The binder covered an exposed strand of a Sphingomonas head decoration protein, together with the loops at either end and a neighbouring patch of the same face.

Target sequence: MALTPTPYGNNPFQPGVAQDVFIPDQLIADPRLILTHGQRTITGGAYYKRGTVLGRITASNKLTIATAAANDGSQTPVEILADDVDATAGDVNGGTYGGGEFNANAVILGAGITLAAARDALAANRIFLRTPVSAADPT

Starting design, a 74-residue minibinder: SKYDDYQILIHEIDDDDDPDNNIYNVNIILKDGTVIPFQVRIPKGLSSGEVIDYILERADKIIEEFERRRRLNQ

Here is the predicted structure of the unmutated complex.
């Protein structure tokens, strides 16, 4: 059987094209290995998009967008938000990626976090940011 | 590497009845489309990398045995 890539849509036989989480898309660069966490507490205060690079607040164990100026533990990238969450009215539960290969051009970095720093920190958890061949990242 | 020929999907499940472990549902998807599911319980407190390493070691053994049996049956 030939494994031939086909466009999203009317393809009932395309491997790795489920409706959302486990297919190659703008965020998932390579579906060979994906680790998901089903329940994380995302701290309130903002709307967060899929692909946001998250840090962990040590005191509460909650996740928020990683920023370089943080001093509560969340300055260190640890996971990637798997789906949009609306935390504007308070904490919400969300799913995250804890491992796999993701498109460096599709992640969302908080203030002061460079791509190089995020790449290094996330690699400790086996979260690898890849730059697509046709769109090299100069950082 | 033999890891280049398959997918592995790992989903962490909460289990209120097992406070010492996290549960991981794992699907190995071989190049020919065969799906080999398995579940492991891994002690809490491990890093994401330690969890992945543990799961990959088991997946490697499962794939090696599966491929060995397929070759012997061909």

The binder's first strand, from Gln7 to Glu12, lay alongside the target strand running from Leu33 to His37, pairing with it through backbone hydrogen bonds. The binder's helix crossed the target's Leu33 and Leu35 and reached Asn125 and Arg126. All structures and outcomes here were computed, and none was measured.

## Mutant 1: position 9

The p.Leu9Val substitution compromised predicted affinity for the target. Leu9, on the binder's pairing strand, had rested against the target's Ile34. The shorter valine met target Phe22 instead, the binder shifted, and its Gln7 came off target Arg32. Leucine's extra reach probably mattered, and the starting design remained the running best.

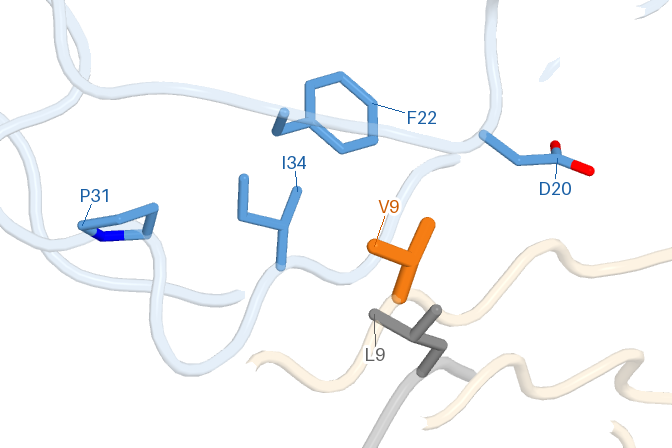
p.Leu9Val near target Phe22 and Ile34, with the old side chain gray, the new one orange and target residues blue. These views use one predicted model apiece and draw its polar contacts as dashes; only those that persist from model to model count as bonds in the text.

## Mutant 2: positions 10 and 12

p.Ile10Tyr + p.Glu12Ser greatly weakened predicted binding. Ile10 had hydrogen-bonded through its backbone to target Ile34 and Thr36, with its side chain against Leu35, while Glu12 had formed a salt bridge with target Arg40. The mutant could not be placed reliably. Crowding by tyrosine or the missing charge could have been responsible.

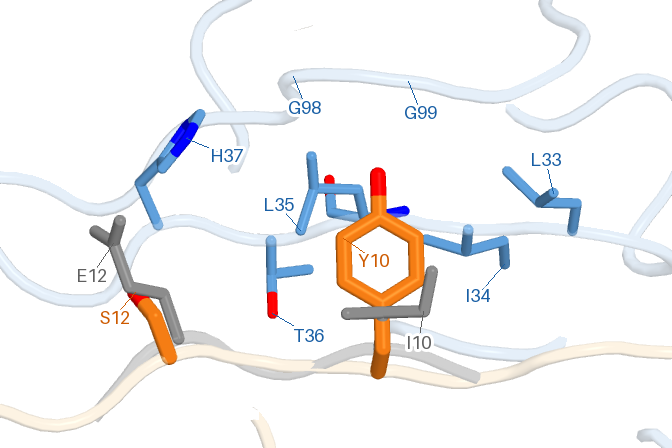
p.Ile10Tyr + p.Glu12Ser overlaid on the earlier pose, beside target Leu33 to His37.

## Mutant 3: positions 48 and 52

Under p.Ser48Gly + p.Ile52Glu, the modelled interface became weaker. On the binder's helix, Ser48 had hydrogen-bonded to the backbone of target Gly98 and touched Asn125, whereas glycine made no lasting contact. Ile52 had covered target Leu33, Leu35 and Arg126. In a shifted pose, glutamate kept Leu33 and formed a salt bridge with Arg126 but lost Leu35. The new ion pair apparently did not repay the combined losses.

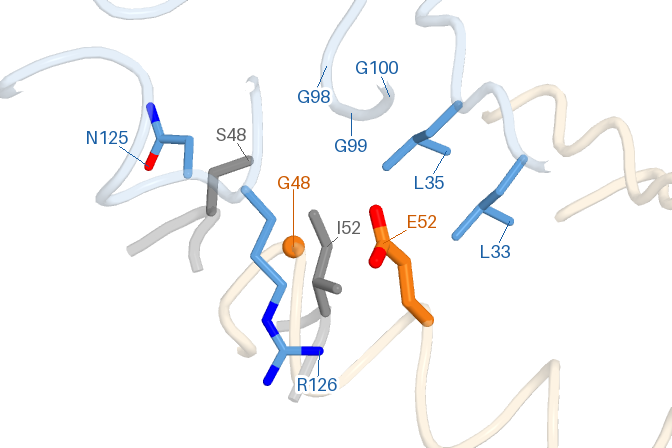
p.Ser48Gly + p.Ile52Glu near target Leu33, Leu35, Gly98, Asn125 and Arg126.

## Mutant 4: positions 10 and 56

With p.Ile10Phe + p.Leu56Asn, the binder's predicted hold loosened sharply. Ile10 and the helix residue Leu56 had lain against target Leu35 and Leu33, respectively, and no convincing complex emerged without them. A bulky ring and a polar amide could each have disturbed this hydrophobic patch.

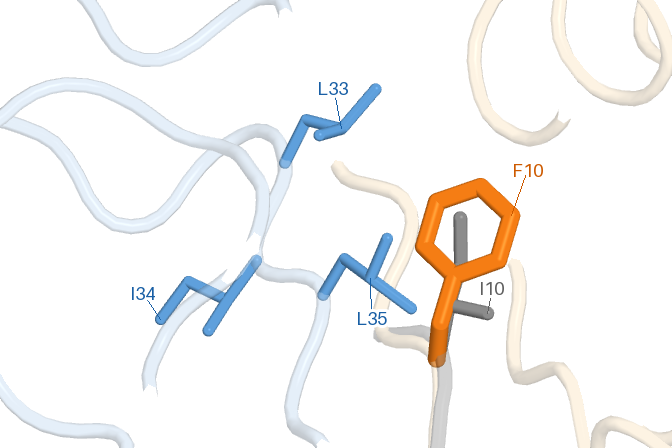
p.Ile10Phe overlaid on the earlier pose, beside target Leu33, Ile34 and Leu35.

## Mutant 5: position 13

The p.Ile13Val substitution left predicted affinity about the same. Neither side chain, just past the paired stretch of the binder's strand, made a persistent target contact. Although the pose moved, removing one methyl group seemed to matter little, and the running best stood.

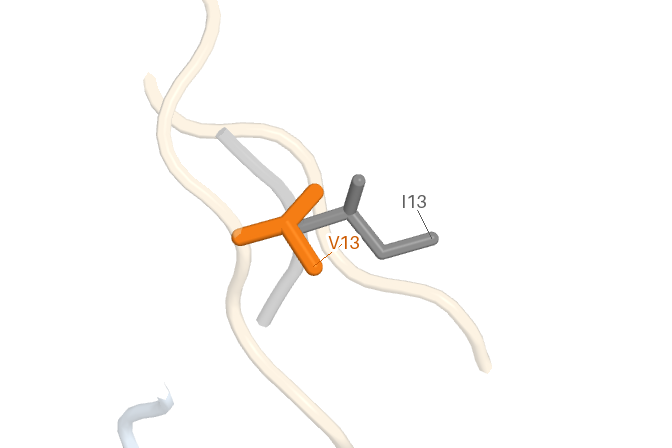
p.Ile13Val, with no target residue close enough to draw.

## Mutant 6: positions 3 and 13

p.Tyr3Leu + p.Ile13Val improved predicted binding. In the binder's N-terminal loop, Tyr3 had only grazed target Arg32. With the pose adjusted, leucine settled against target Leu33, adding nonpolar contact. Val13 again had no steady partner and had been neutral alone, so Leu3 was the likely source of the gain. This mutant became the running best.

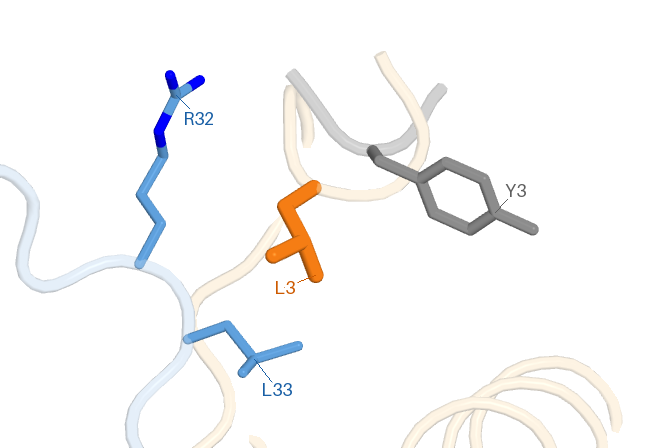
p.Tyr3Leu beside target Arg32 and Leu33.

## Mutant 7: position 10

Under p.Ile10Asn, the predicted interface became much weaker, and no dependable binding pose was found. This mutant isolated the binder's position 10. Asparagine is close to isoleucine in size, but it is polar and less inclined to form a strand, so it probably suited neither target Leu35 nor the backbone pairing.

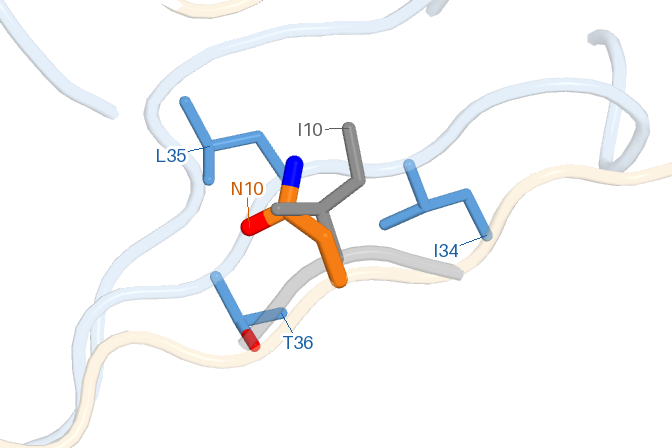
p.Ile10Asn overlaid on the earlier pose, beside target Ile34, Leu35 and Thr36.

## Mutant 8: positions 3 and 10

With p.Leu3Glu + p.Ile10Ala, the modelled hold loosened greatly. Glu3 traded leucine's contact with target Leu33 for a backbone hydrogen bond to Arg32. Ala10 still paired with target Ile34 and Thr36 and touched Leu35, but offered less surface. The binder shifted and picked up contacts with target Pro7, Pro12 and Gly99, which seemingly could not replace two large hydrophobic side chains.

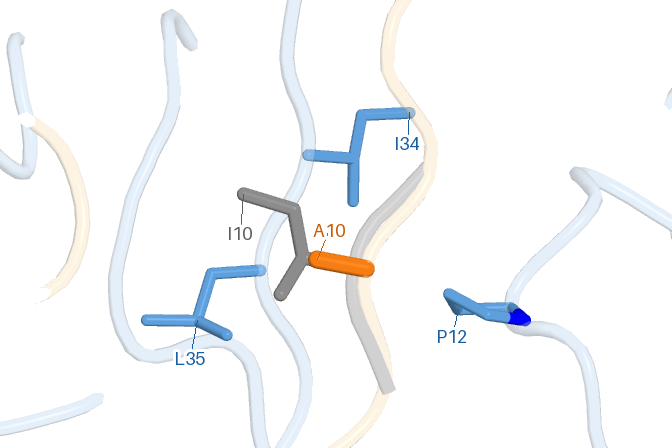
p.Ile10Ala near target Pro12, Ile34 and Leu35, with the old binder overlaid on the new pose.

## Mutant 9: position 58

The p.Arg58Gln substitution boosted predicted affinity. Neither residue at this site on the binder's helix engaged the target steadily, so the contacts did not explain the gain. Removing a positive charge might help against an arginine-bearing surface, but that is conjecture. Gln58 joined the running best.

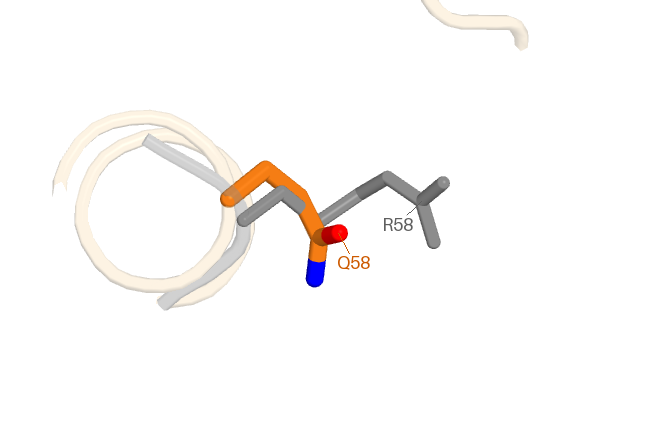
p.Arg58Gln, with no target residue within drawing distance.

## Mutant 10: position 6

p.Tyr6Asp greatly weakened predicted binding. Both residues, in the loop before the binder's first strand, merely brushed target Arg32. The binder nevertheless moved, gaining contacts with target Tyr8, Val21 and Phe22 while its Asp4 lost a salt bridge to Arg32. Tyrosine may have helped hold the loop in position.

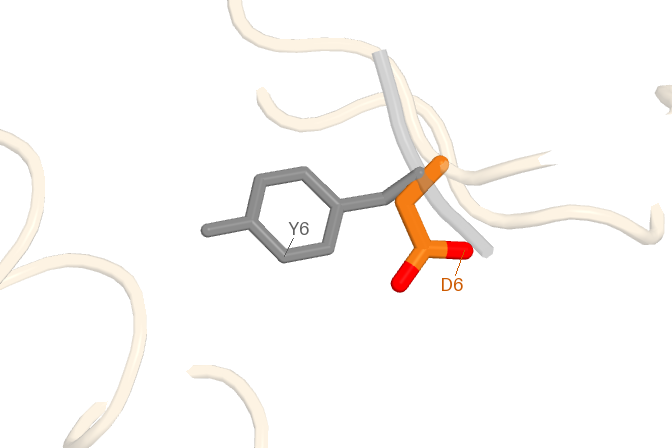
p.Tyr6Asp with the old binder overlaid on the new pose and no target residue near enough to show.

## Mutant 11: positions 10 and 52

Under p.Ile10Glu + p.Ile52Leu, the computed interface became far weaker. Both isoleucines had contacted target Leu35, and the mutant found no credible pose. A charge against that leucine was the likelier problem, given the result with Asn10, though Leu52 was never tested alone.

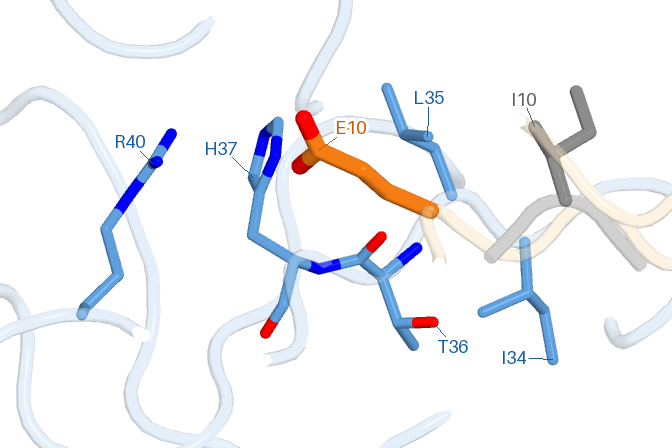
p.Ile10Glu overlaid on the earlier pose, near target Leu35, His37 and Arg40.

## Mutant 12: positions 9 and 12

With p.Leu9Met + p.Glu12Asp, the predicted hold loosened. The pose shifted, and methionine only skimmed target Ile34, where leucine had sat firmly. In the running best, Glu12 had paired with the backbone of target Thr36 and Gly38, contacted His37 and reached Arg40. The shorter aspartate kept Thr36 and His37 but lost the other two. Either substitution could have carried the cost.

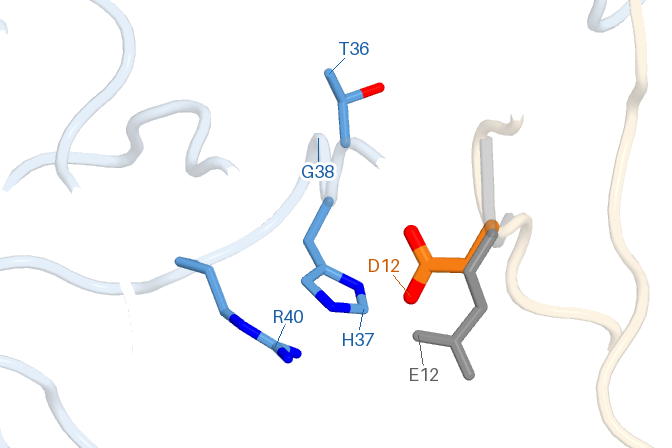
p.Glu12Asp near target Thr36, His37, Gly38 and Arg40, with the old binder overlaid on the new pose.

## Mutant 13: positions 7 and 8

The p.Gln7Leu + p.Ile8Val pair severely compromised predicted affinity. Leu7 still touched target Pro31 and Arg32 but could not make glutamine's hydrogen bond to the Pro31 backbone. Val8 kept its strand pairing but fell short of target Leu33. The binder shifted and its Glu12 lost the bond to target Gly38, suggesting that the disturbance ran along the strand.

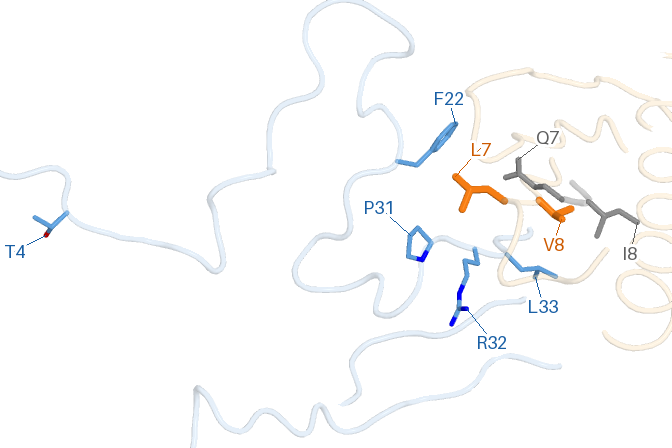
p.Gln7Leu + p.Ile8Val near target Pro31, Arg32 and Leu33.

## Mutant 14: positions 48 and 49

p.Ser48Pro + p.Gly49Lys weakened predicted binding substantially. Proline touched target Asn125 but gave up serine's hydrogen bond to Gly98. Lysine, replacing a glycine that had scarcely met the target, pressed against its Arg126 and probably incurred charge repulsion. As the binder moved, Glu12 lost target Gly38 and Tyr24 lost target Leu35.

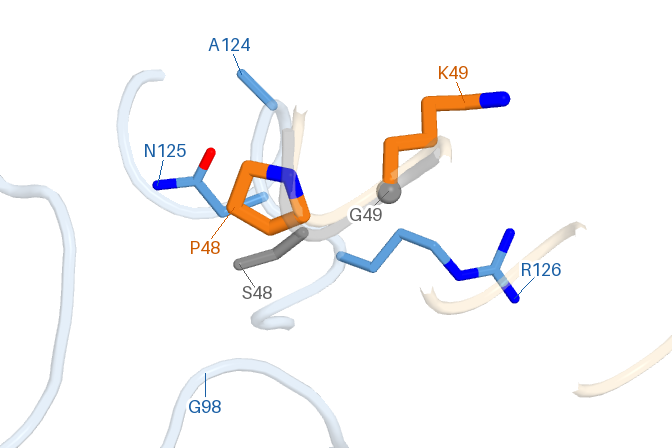
p.Ser48Pro + p.Gly49Lys near target Gly98, Asn125 and Arg126, with the old binder overlaid on the new pose.

## Mutant 15: positions 4 and 8

Under p.Asp4Ser + p.Ile8Val, the modelled interface became much weaker. The pose changed, serine made nothing of aspartate's salt bridge with target Arg32, and Val8 again missed target Leu33. Two large losses now shared Val8, casting suspicion on it without isolating it.

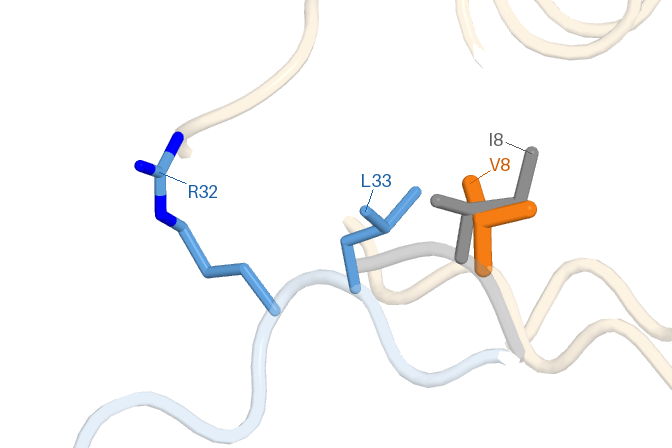
p.Ile8Val beside target Arg32 and Leu33.

## Mutant 16: positions 12 and 25

With p.Glu12Met + p.Asn25Glu, the predicted hold tightened. Methionine preserved the backbone bonds to target Thr36 and Gly38 and lay against His37, while giving up glutamate's hydrogen bond to His37 and salt bridge with Arg40. Those polar links were thus dispensable here, and a long side chain may have mattered more. Position 25, on the binder's second strand, had no steady target contact before or after, while Leu3 gained one with target Arg32. Neither substitution could be credited alone, and both entered the running best.

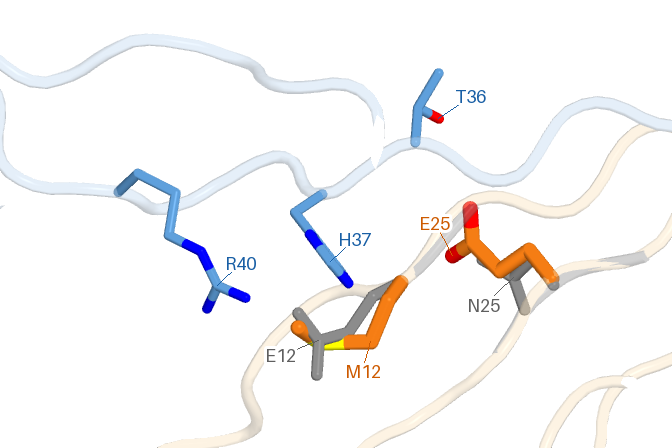
p.Glu12Met + p.Asn25Glu with target Thr36, His37 and Arg40.

## Mutant 17: positions 9 and 10

The p.Leu9Val + p.Ile10Thr pair sharply reduced predicted affinity. Leu9 and Ile10 had covered target Ile34 and Leu35, and the mutant's placement was uncertain. Val9 alone had done less damage in the starting design, so Thr10 probably contributed. Threonine keeps isoleucine's branching but is smaller and more polar.

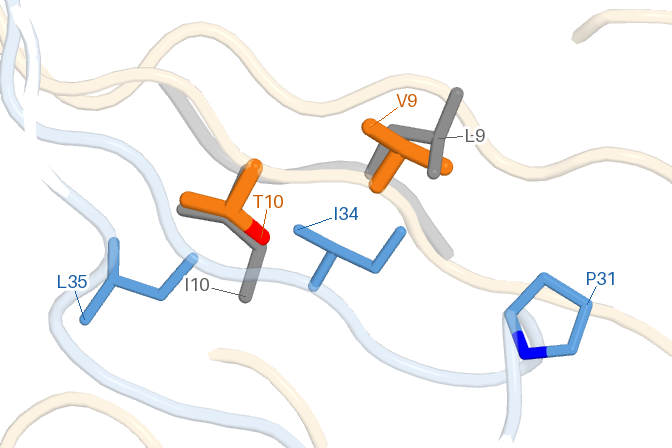
p.Leu9Val + p.Ile10Thr overlaid on the earlier pose, near target Pro31, Ile34 and Leu35.

## Mutant 18: positions 4 and 7

p.Asp4Gly + p.Gln7Gly weakened predicted binding. The salt bridge to target Arg32 and the hydrogen bond to Pro31 disappeared, leaving both glycines in only glancing contact with Arg32. The binder shifted and its Leu3 came off target Arg32 and Leu33, perhaps because the loop had become more flexible.

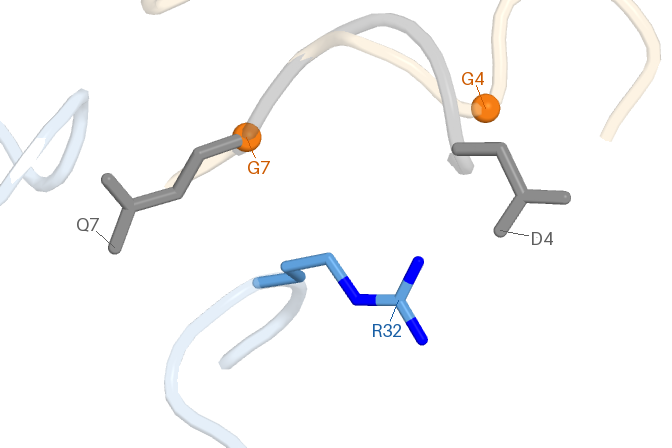
p.Asp4Gly + p.Gln7Gly near target Arg32, with the old binder overlaid on the new pose.

## Mutant 19: position 52

Under p.Ile52Arg, the predicted interface became far weaker, with no trustworthy pose. Ile52 had fitted among target Leu33, Leu35 and Arg126. Arginine would bring a long charged side chain onto two leucines and next to a like charge, which may explain why the Glu52 mutant kept a pose and this one did not.

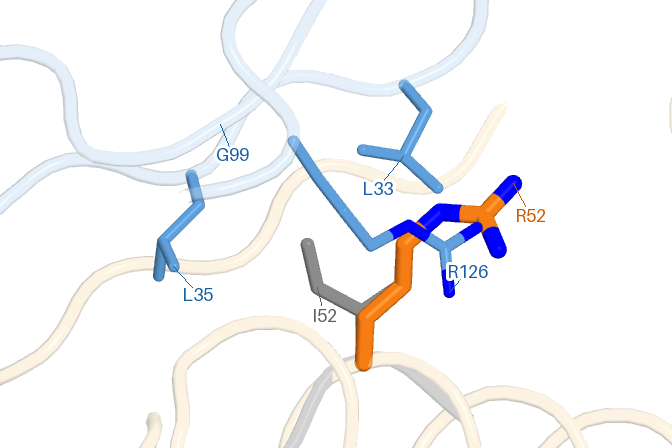
p.Ile52Arg overlaid on the earlier pose, among target Leu33, Leu35, Gly99 and Arg126.

## What the target wants

The best design was mutant 16, carrying p.Tyr3Leu + p.Glu12Met + p.Ile13Val + p.Asn25Glu + p.Arg58Gln. Its interface was modelled with confidence, and it was predicted to bind far better than the starting design.

Final design: SKLDDYQILIHMVDDDDDPDNNIYEVNIILKDGTVIPFQVRIPKGLSSGEVIDYILEQADKIIEEFERRRRLNQ

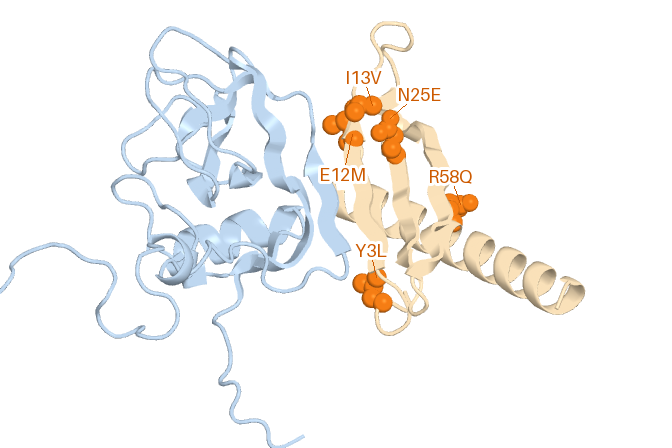
The final complex, with the target pale blue, the binder pale orange and side chains that differ from the start as orange spheres.

The predictions favored a binder strand paired with the target's backbone through positions 8, 10 and 12, with aliphatic side chains covering the target's hydrophobic strand. Binder Leu3, Ile8, Ile52 and Leu56 met target Leu33, Leu9 met Ile34, and Ile10 and Ile52, joined by Tyr24, met Leu35. Every mutant that replaced Ile10 fared far worse, although only asparagine was tested alone. At position 12, a long side chain against target His37 served without needing a charge.

Around this core, the favored designs kept binder Asp4 and Asp53 opposite target Arg32 and Arg126, Gln7 and Ser48 bonded to the target's backbone, and Tyr6 in the loop. They also carried Gln58 and Glu25, neither in steady contact with the target. The predictions argued against shortening the hydrophobic side chains at the interface, putting polar or aromatic groups at position 10, stripping the N-terminal loop of its contacts, or placing positive charge beside target Arg126.